Side-chain changes in a nanobody against an ArsR/SmtB family transcription factor

The target was an ArsR/SmtB family transcription factor from the Rhizobium/Agrobacterium group.

Target sequence: MTDRFDEKARLLASMSNAARLRLLIFIVEGELSVGALAARVGISQSALSQHLAKLRDSKLVTTRRDAQTVYYRCDHVGVQKILHILGEIALPQGDGGSTGAQDVRRPVRPTVSRKRTHKPSLAS

Starting nanobody (VHH), numbered sequentially: QVQLQESGGGLVQAGGSLRLSCAASGRTSSLVRMGWFRQAPGKEREFVATVNRKYGITVYADFVKGRFTLSRDNAKNMVYLQMNSLKPEDTAVYYCGASTRIGRAPDESIYDYWGQGTQVTVSS

Predicted complex (target, then binder):
């Protein structure tokens, strides 16, 4: 029925967001409550809910309820493999003792906020 | 093809501290996660803490409650476990484990390599 490339493209589209990537890497590594995810990603509960709904609708995450708490987990092998490869790409040229583009002490590249994304760092 | 060597175990009084070290050697470029499990006599091996080297994300078991801190030196392929406020219940053999893939950190099955273990004994 559907072209296998269509399925791959939908997987990538569901992951193609900085907040959703951060959510997925936390969720893949451990089952986490909504509150714990909000704290780690540093976004509003409303924004978090929207991202989690998209991940649920794409079947990349599943939920479990324990009393008033909803927990998220990700056992999706494709997500795990993609995150593995992305982690390797995130260390592109900084081999050995020299960090080419990263030698600048990582001020966010001045032009990174070109209004493409608001990529506020949710890592903290 | 990867060897793990633990050190730093010993005997300590309750409330005391120990620092465990794990050195990885061999084909270490493939390693994604490193960290610690422990096994008390007559019990199953249980997750303590591991870190994802690609994303820098650390996962701790709930019982740690901030008493242990995992740190790493990727250039030397080392991980360290600083254990403070030790309790007799922490008495166990501590094993260094390492994985070549992303997955659930507490899931023993993703860890491809194990050290021989180092004994930690906490006297009351």
């Amino acid at each position: 029925m559907t072209d296998r490339f269509d399925e791959k493209a939908r997987l990538l589209a569901s992951m193609s967001n900085a907040a959703r990537l951060r959510l997925l890497i936390f969720i893949v590594e451990g089952e986490l409550s909504v509150g714990a995810l909000a704290a780690r990603v540093g976004i509003s509960q409303s924004a978090l809910s929207q991202h989690l709904a998209k991940l649920r609708d794409s079947k990349l995450v599943t939920t479990r309820r324990d009393a008033q708490t909803v927990y998220y987990r990700c056992d999706h092998v494709g997500v795990q493999k993609i995150l593995h490869i992305l982690g390797e790409i995130a260390l592109p040229q900084g081999d050995g003792g020299s960090t080419g583009a990263q030698d600048v002490r990582r001020p966010v590249r001045p032009t990174v906020s070109r209004k493409r994304t608001h990529k506020p760092s949710l890592a903290s | 093809q990867v060897q793990l060597q633990e050190s730093g175990g010993g005997l300590v009084q309750a409330g005391g501290s120990l620092r465990l070290s794990c050195a990885a050697s061999g084909r270490t470029s493939s390693l994604v996660r490193m960290g610690w499990f422990r096994q008390a006599p007559g019990k199953e091996r249980e997750f303590v803490a591991t870190v994802n080297r690609k994303y820098g994300i650390t996962v701790y078991a709930d019982f740690v409650k901030g008493r242990f801190t995992l740190s790493r030196d990727n250039a030397k392929n080392m991980v360290y476990l600083q254990m403070n406020s030790l309790k007799p219940e922490d008495t166990a053999v501590y094993y260094c484990g390492a994985s070549t893939r992303i997955g659930r950190a507490p899931d023993e099955s993703i860890y491809d390599y194990w050290g021989q273990g180092t004994q930690v004994t906490v006297s009351s």

All structures and effects were computed rather than measured, with each effect obtained by comparing predicted interfaces.

In step 1, changing the binder by R53L/I102W was predicted to make it bind far less strongly. In the starting design, R53 in CDR2 had no steady target contact, while I102 in CDR3 lay against target helix residues L83 and H84. The variant could not be placed reliably, so no contacts explained the loss. The starting design remained the template.

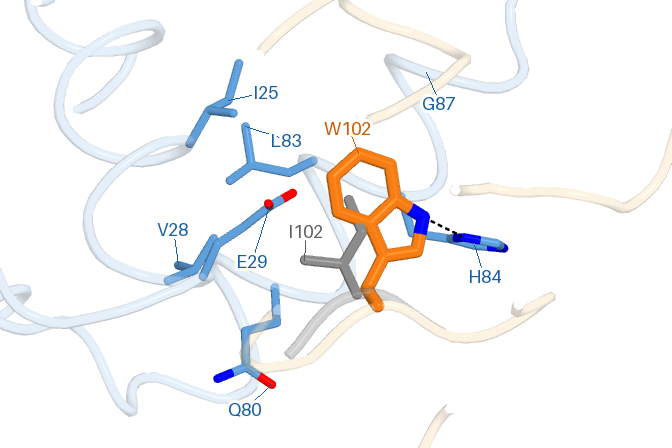
I102W near target L83 and H84, with the old side chain gray, the new one orange and target residues blue. These views use one predicted model apiece and draw its polar contacts as dashes; the text goes by what most predictions agree on, which may be fewer bonds.

In step 2, the R33K/I102W variant was modelled as about as good a binder as the template. Lysine at CDR1 position 33 preserved the positive charge and the salt bridge to target E29. In a shifted pose, W102 still rested on target L83 and H84 and added a hydrogen bond to H84, which isoleucine's side chain cannot form. This brought no net gain, and neither change was kept.

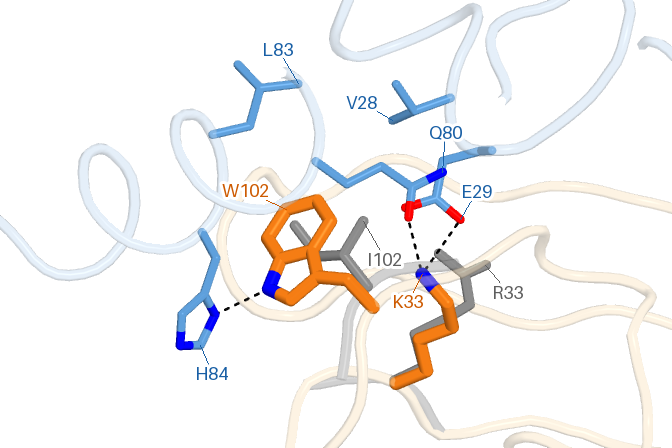
I102W and R33K near target E29, L83 and H84, with the old binder laid onto the new pose.

In step 3, with Y55Q/V59P, the binder's predicted hold was far weaker. Y55 in CDR2 had packed against target I25, L83 and G87 and hydrogen-bonded to the backbone of the latter two, whereas V59 only grazed target E29. No dependable pose emerged. Glutamine lacks the broad ring suited to that nonpolar patch, and proline restricts the backbone, so either could have contributed. The template stood.

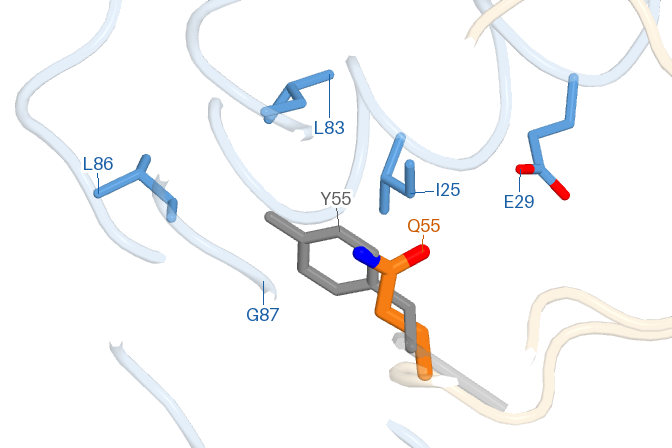
Y55Q near target I25, L83 and G87, with the variant laid onto the earlier design's pose.

In step 4, editing the binder by I102W/R104Q was predicted to strengthen binding. R104 in CDR3 had pressed against target R73, placing positive charges together. Neutral Q104 still contacted R73, reached target G30, and hydrogen-bonded to the target backbone at I27, V28 and E31, where a helix runs into a loop. W102 spread across target V28, Q80, L83 and H84 and hydrogen-bonded to H84. The pose shifted, and binder K54 left target G87. Relief of repulsion and fuller packing probably both helped, and the variant became the template.

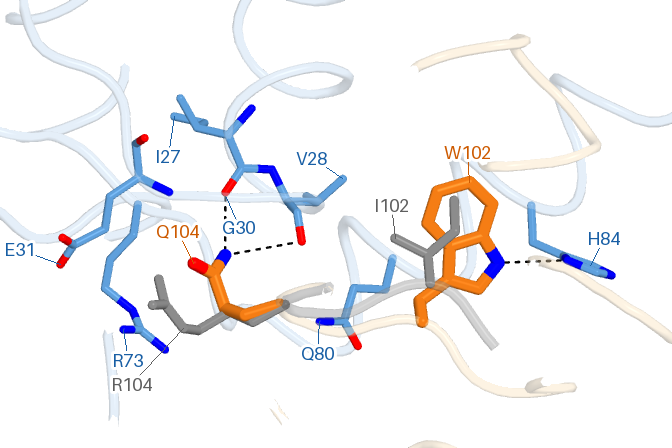
R104Q and I102W near target V28, E31, R73 and H84, with the old binder laid onto the new pose.

In step 5, the R53L/K54L/D107E variant was a better predicted binder than the template. In CDR2, L54 traded the lysine's salt bridge with target E88 for packing on target H84 and G87, while position 53 still made no steady contact. In CDR3, D107 had lacked a partner, but the longer E107 formed a salt bridge with target R73 as the pose shifted. Either new interaction could have supplied the gain, and all three changes were carried forward.

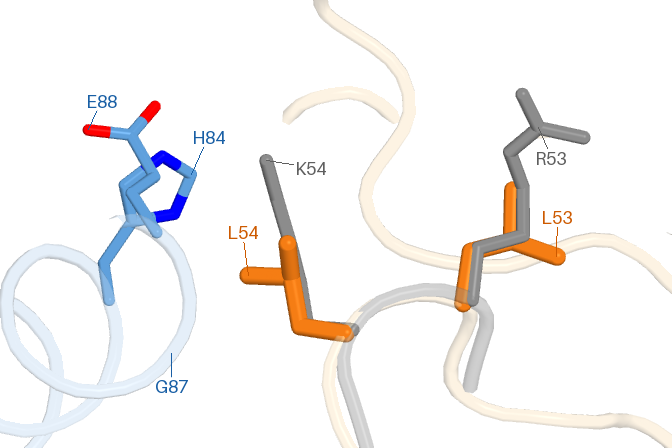
K54L and R53L near target H84, G87 and E88.

In step 6, the modelled hold of the G103N/D112Q variant was far weaker. G103 in CDR3 had lightly touched target V28, E29 and Q80. The variant took a different pose in which N103 had no steady contact, and binder position 112 had none before or after. Glycine's small size or flexibility may have been needed here, although D112Q could have affected the loop too. Both changes were dropped.

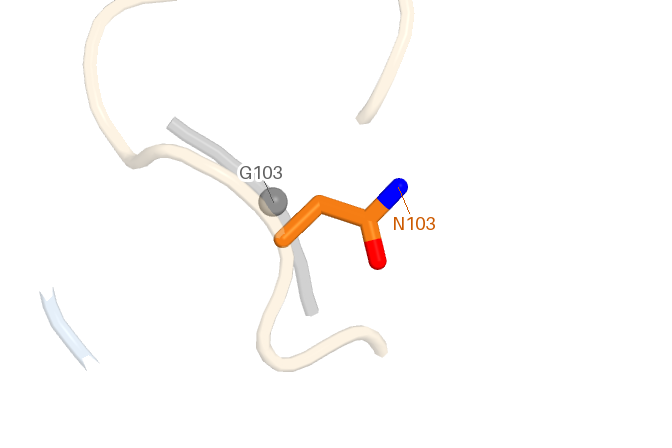
G103N, with the old binder laid onto the new pose and no target residue close enough to be drawn.

In step 7, introducing Y55S/S109A was expected to make the binder bind far less strongly, and no reliable pose was found. S109 in CDR3 had made no steady target contact. Serine at position 55 retained a hydroxyl but was probably too short to cover target I25, L83 and G87 or reach the backbone as tyrosine had. The template was retained.

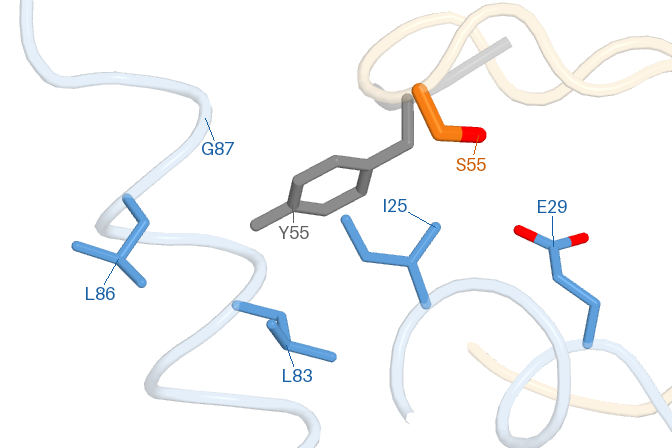
Y55S near target I25, L83 and G87.

In step 8, G103F/D112M gave a far worse predicted binder than the template. F103 packed against target V77 and Q80, and M112 stayed without a steady partner. As the pose shifted, binder W102 lost target Q80, Q104 lost its hydrogen bond to target I27, and V59 left target E29. The added ring appeared to gain contact at its neighbours' expense, and the variant was set aside.

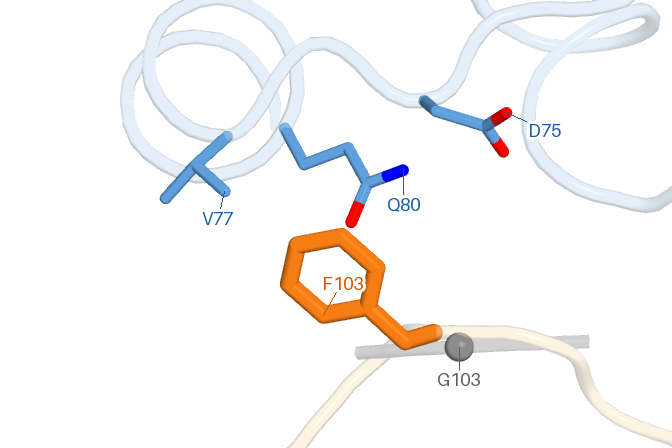
G103F near target D75, V77 and Q80, with the old binder laid onto the new pose.

In step 9, with Q104R/E107D, the computed hold was far weaker. Restoring these starting residues shifted the pose, removed the glutamine's hydrogen bonds to the target backbone, and again put a positive charge against target R73. D107 also lost the glutamate's salt bridge to R73. The result suggested that this site preferred a neutral or acidic partner, without separating the two changes. Neither was adopted.

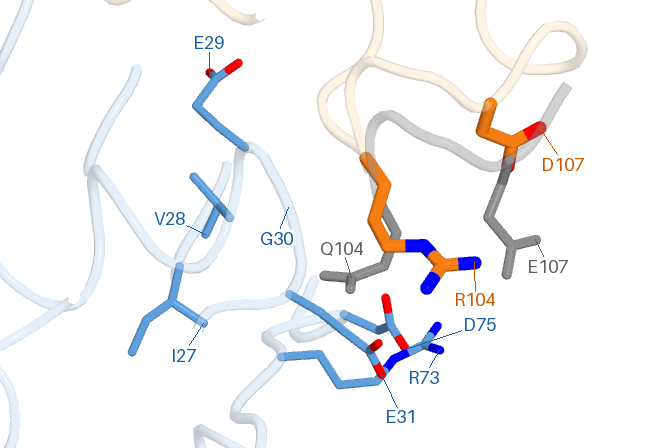
Q104R and E107D near target I27, V28, E31 and R73.

In step 10, changing the binder by W102Y/Q104Y/P106F was predicted to weaken binding greatly. The changes replaced the indole on target H84, the amide bonded to the target backbone, and a CDR3 proline that had only brushed the target. The variant had no trustworthy pose, so crowding or an altered loop shape remained conjecture. The template was unchanged.

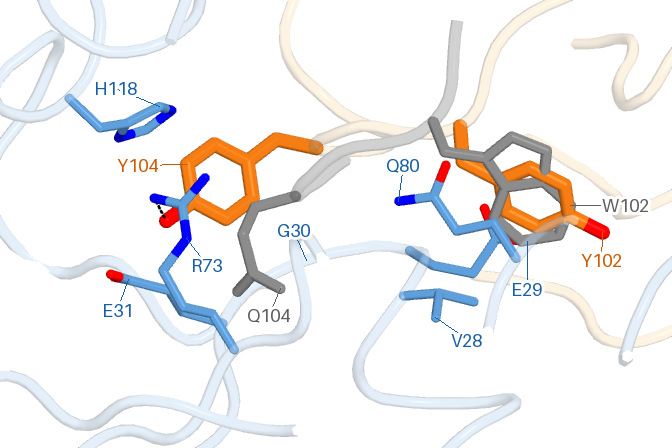
Q104Y and W102Y near target V28, E31, R73 and Q80.

In step 11, the W102L/Q104W variant was modelled as a worse binder than the template. In a different pose, L102 kept target L83 and H84 but lost V28, Q80 and the hydrogen bond to H84. W104 lay across target E29, G30, E31 and R73 without the glutamine's backbone hydrogen bonds. Packing apparently did not make up for the lost polar interactions, and the changes were discarded.

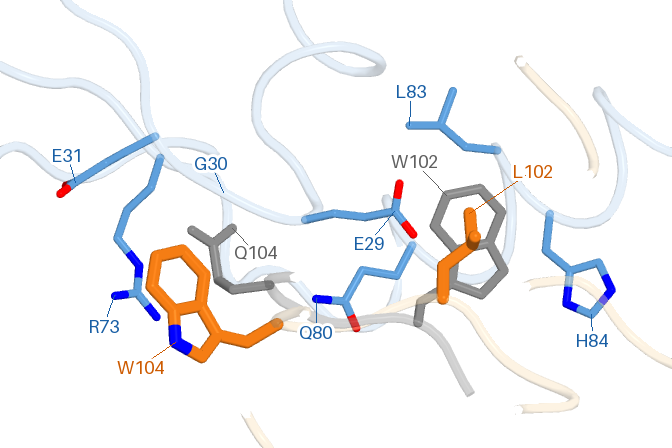
Q104W and W102L near target E29, R73, L83 and H84.

In step 12, with V32L/R33K, the binder's predicted hold was stronger. In CDR1, L32 only skimmed target H84, as valine had, and K33 maintained the salt bridge to target E29. The pose shifted, and binder E107 lost its salt bridge to target R73, so that bridge appeared dispensable. The contacts did not explain the improvement. This variant became the template.

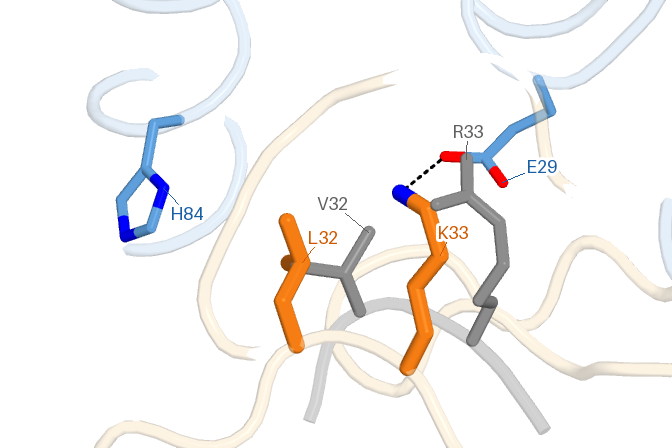
R33K and V32L near target E29 and H84.

In step 13, editing the binder by W102H/Q104K was expected to make it bind far less strongly. H102 contacted target Q80, K81 and H84 but lost V28, L83 and the hydrogen bond to H84. K104 exchanged the glutamine's contacts for packing on target E29, a hydrogen bond to the C74 backbone and a salt bridge with D75. In the shifted pose, binder G103 gained a backbone hydrogen bond to target Q80, while N52 and I57 lost packing on target E29. The new polar contacts apparently could not offset these losses, and the template stood.

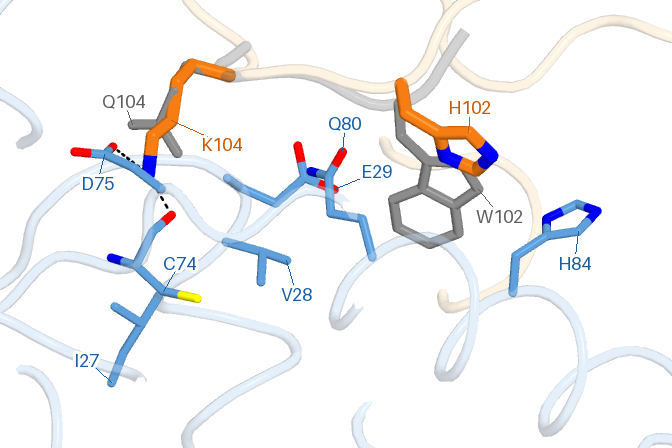
Q104K and W102H near target C74, D75, Q80 and H84, with the old binder laid onto the new pose.

In step 14, the Y55F/G56Y variant was a far worse predicted binder than the template. The pose shifted, and F55 still covered target I25, L83 and G87 but, lacking the hydroxyl, made no hydrogen bonds to their backbone. Position 56 had no steady contact in either form. The hydroxyl probably mattered, although replacing glycine could also have strained CDR2. Neither change was kept.

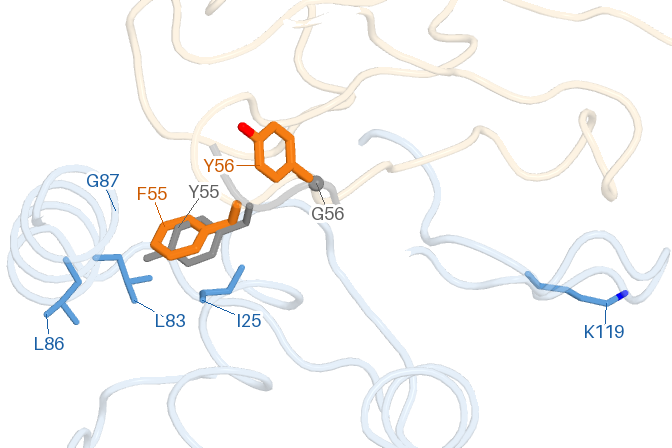
Y55F and G56Y near target I25, L83, L86 and G87.

In step 15, the modelled hold of the Y55R/G103K variant was far weaker, with no credible pose. Arginine replaced the ring on the nonpolar patch at target I25 and L83, and lysine replaced the glycine beside target V28, E29 and Q80. Long, charged side chains plausibly suited neither site, but their effects could not be separated. The template was retained.

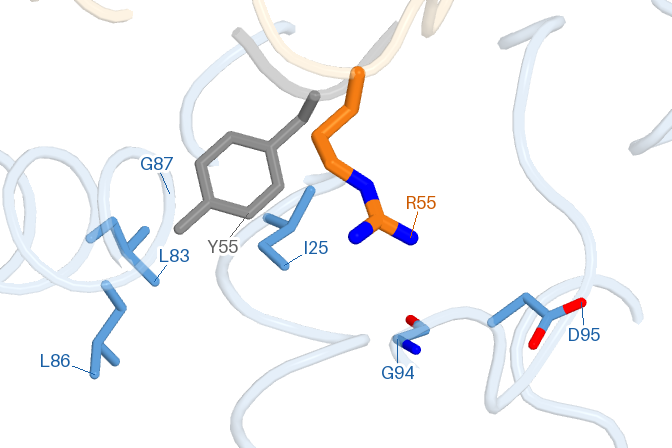
Y55R near target I25, L83 and G87, with the variant laid onto the earlier design's pose.

In step 16, introducing W102I/Q104R, which reversed step 4, was predicted to weaken binding greatly. I102 touched only target L83 and H84, and R104 made just a backbone-to-backbone hydrogen bond with target V28. In the shifted pose, binder L32 packed on target H84, and binder G103 and A105 gained backbone hydrogen bonds to target E29, on which N52 no longer packed. These gains apparently did not replace the tryptophan and glutamine contacts, and the reversal was not kept.

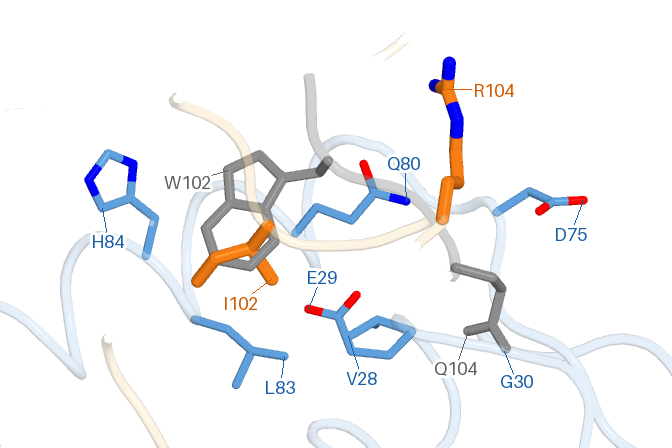
Q104R and W102I near target V28, E29, L83 and H84.

In step 17, N52K/Q104W gave a far worse computed binder than the template. In CDR2, K52 still packed on target E29 and turned the asparagine's hydrogen bond into a salt bridge. W104 replaced the glutamine's contacts with only a backbone-to-backbone hydrogen bond to E29. The pose shifted, binder I57 and V59 left target E29, and W102 lost its hydrogen bond to target H84. The new charge pair seemed insufficient against these wider losses, and the template stood.

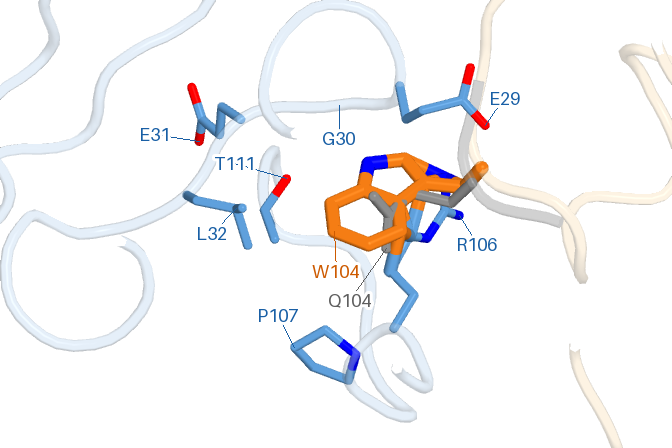
Q104W near target E29, G30 and E31, with the old binder laid onto the new pose.

The best design overall came from step 12 and carried V32L/R33K/R53L/K54L/I102W/R104Q/D107E. It was predicted to bind far better than the starting design, with a confidently modelled interface. It included both changes from step 1, suggesting that their effects depended on the surrounding sequence.

Final sequence: QVQLQESGGGLVQAGGSLRLSCAASGRTSSLLKMGWFRQAPGKEREFVATVNLLYGITVYADFVKGRFTLSRDNAKNMVYLQMNSLKPEDTAVYYCGASTRWGQAPEESIYDYWGQGTQVTVSS

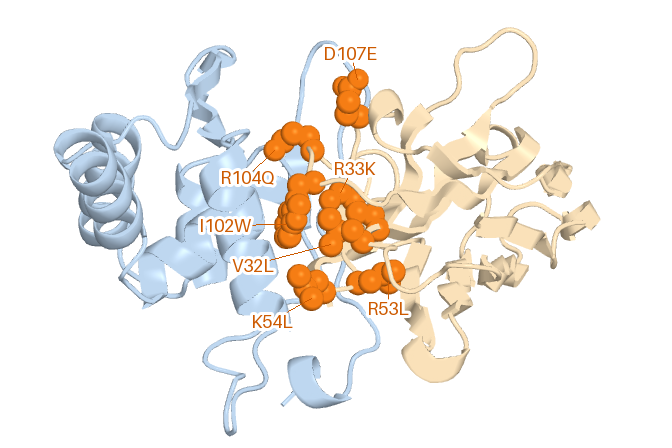
The whole final complex, with the target pale blue, the binder pale orange and side chains that differ from the start as orange spheres.

Because changes were always made together, single-position preferences remained inferences. On the target's helices, the predictions favored binder Y55, which combined ring packing on target I25 and L83 with backbone hydrogen bonds, and W102, which combined broad packing with a hydrogen bond to target H84. Nonpolar L54 and I57 added cover on target H84 and G87 and on target I25 and F26, respectively. Target E29 was met by a positive side chain at binder position 33, the N52 amide, the A105 backbone and packing from I57 and V59. Beside target R73, the predictions favored a neutral amide, binder Q104, able to bond to the target backbone at I27, V28 and E31.

The predictions disfavored variants that replaced binder Y55, put a smaller side chain in place of W102, enlarged G103, or placed a positive or aromatic side chain at position 104. They also gave little reason to seek new salt bridges at the cost of established packing and hydrogen bonds.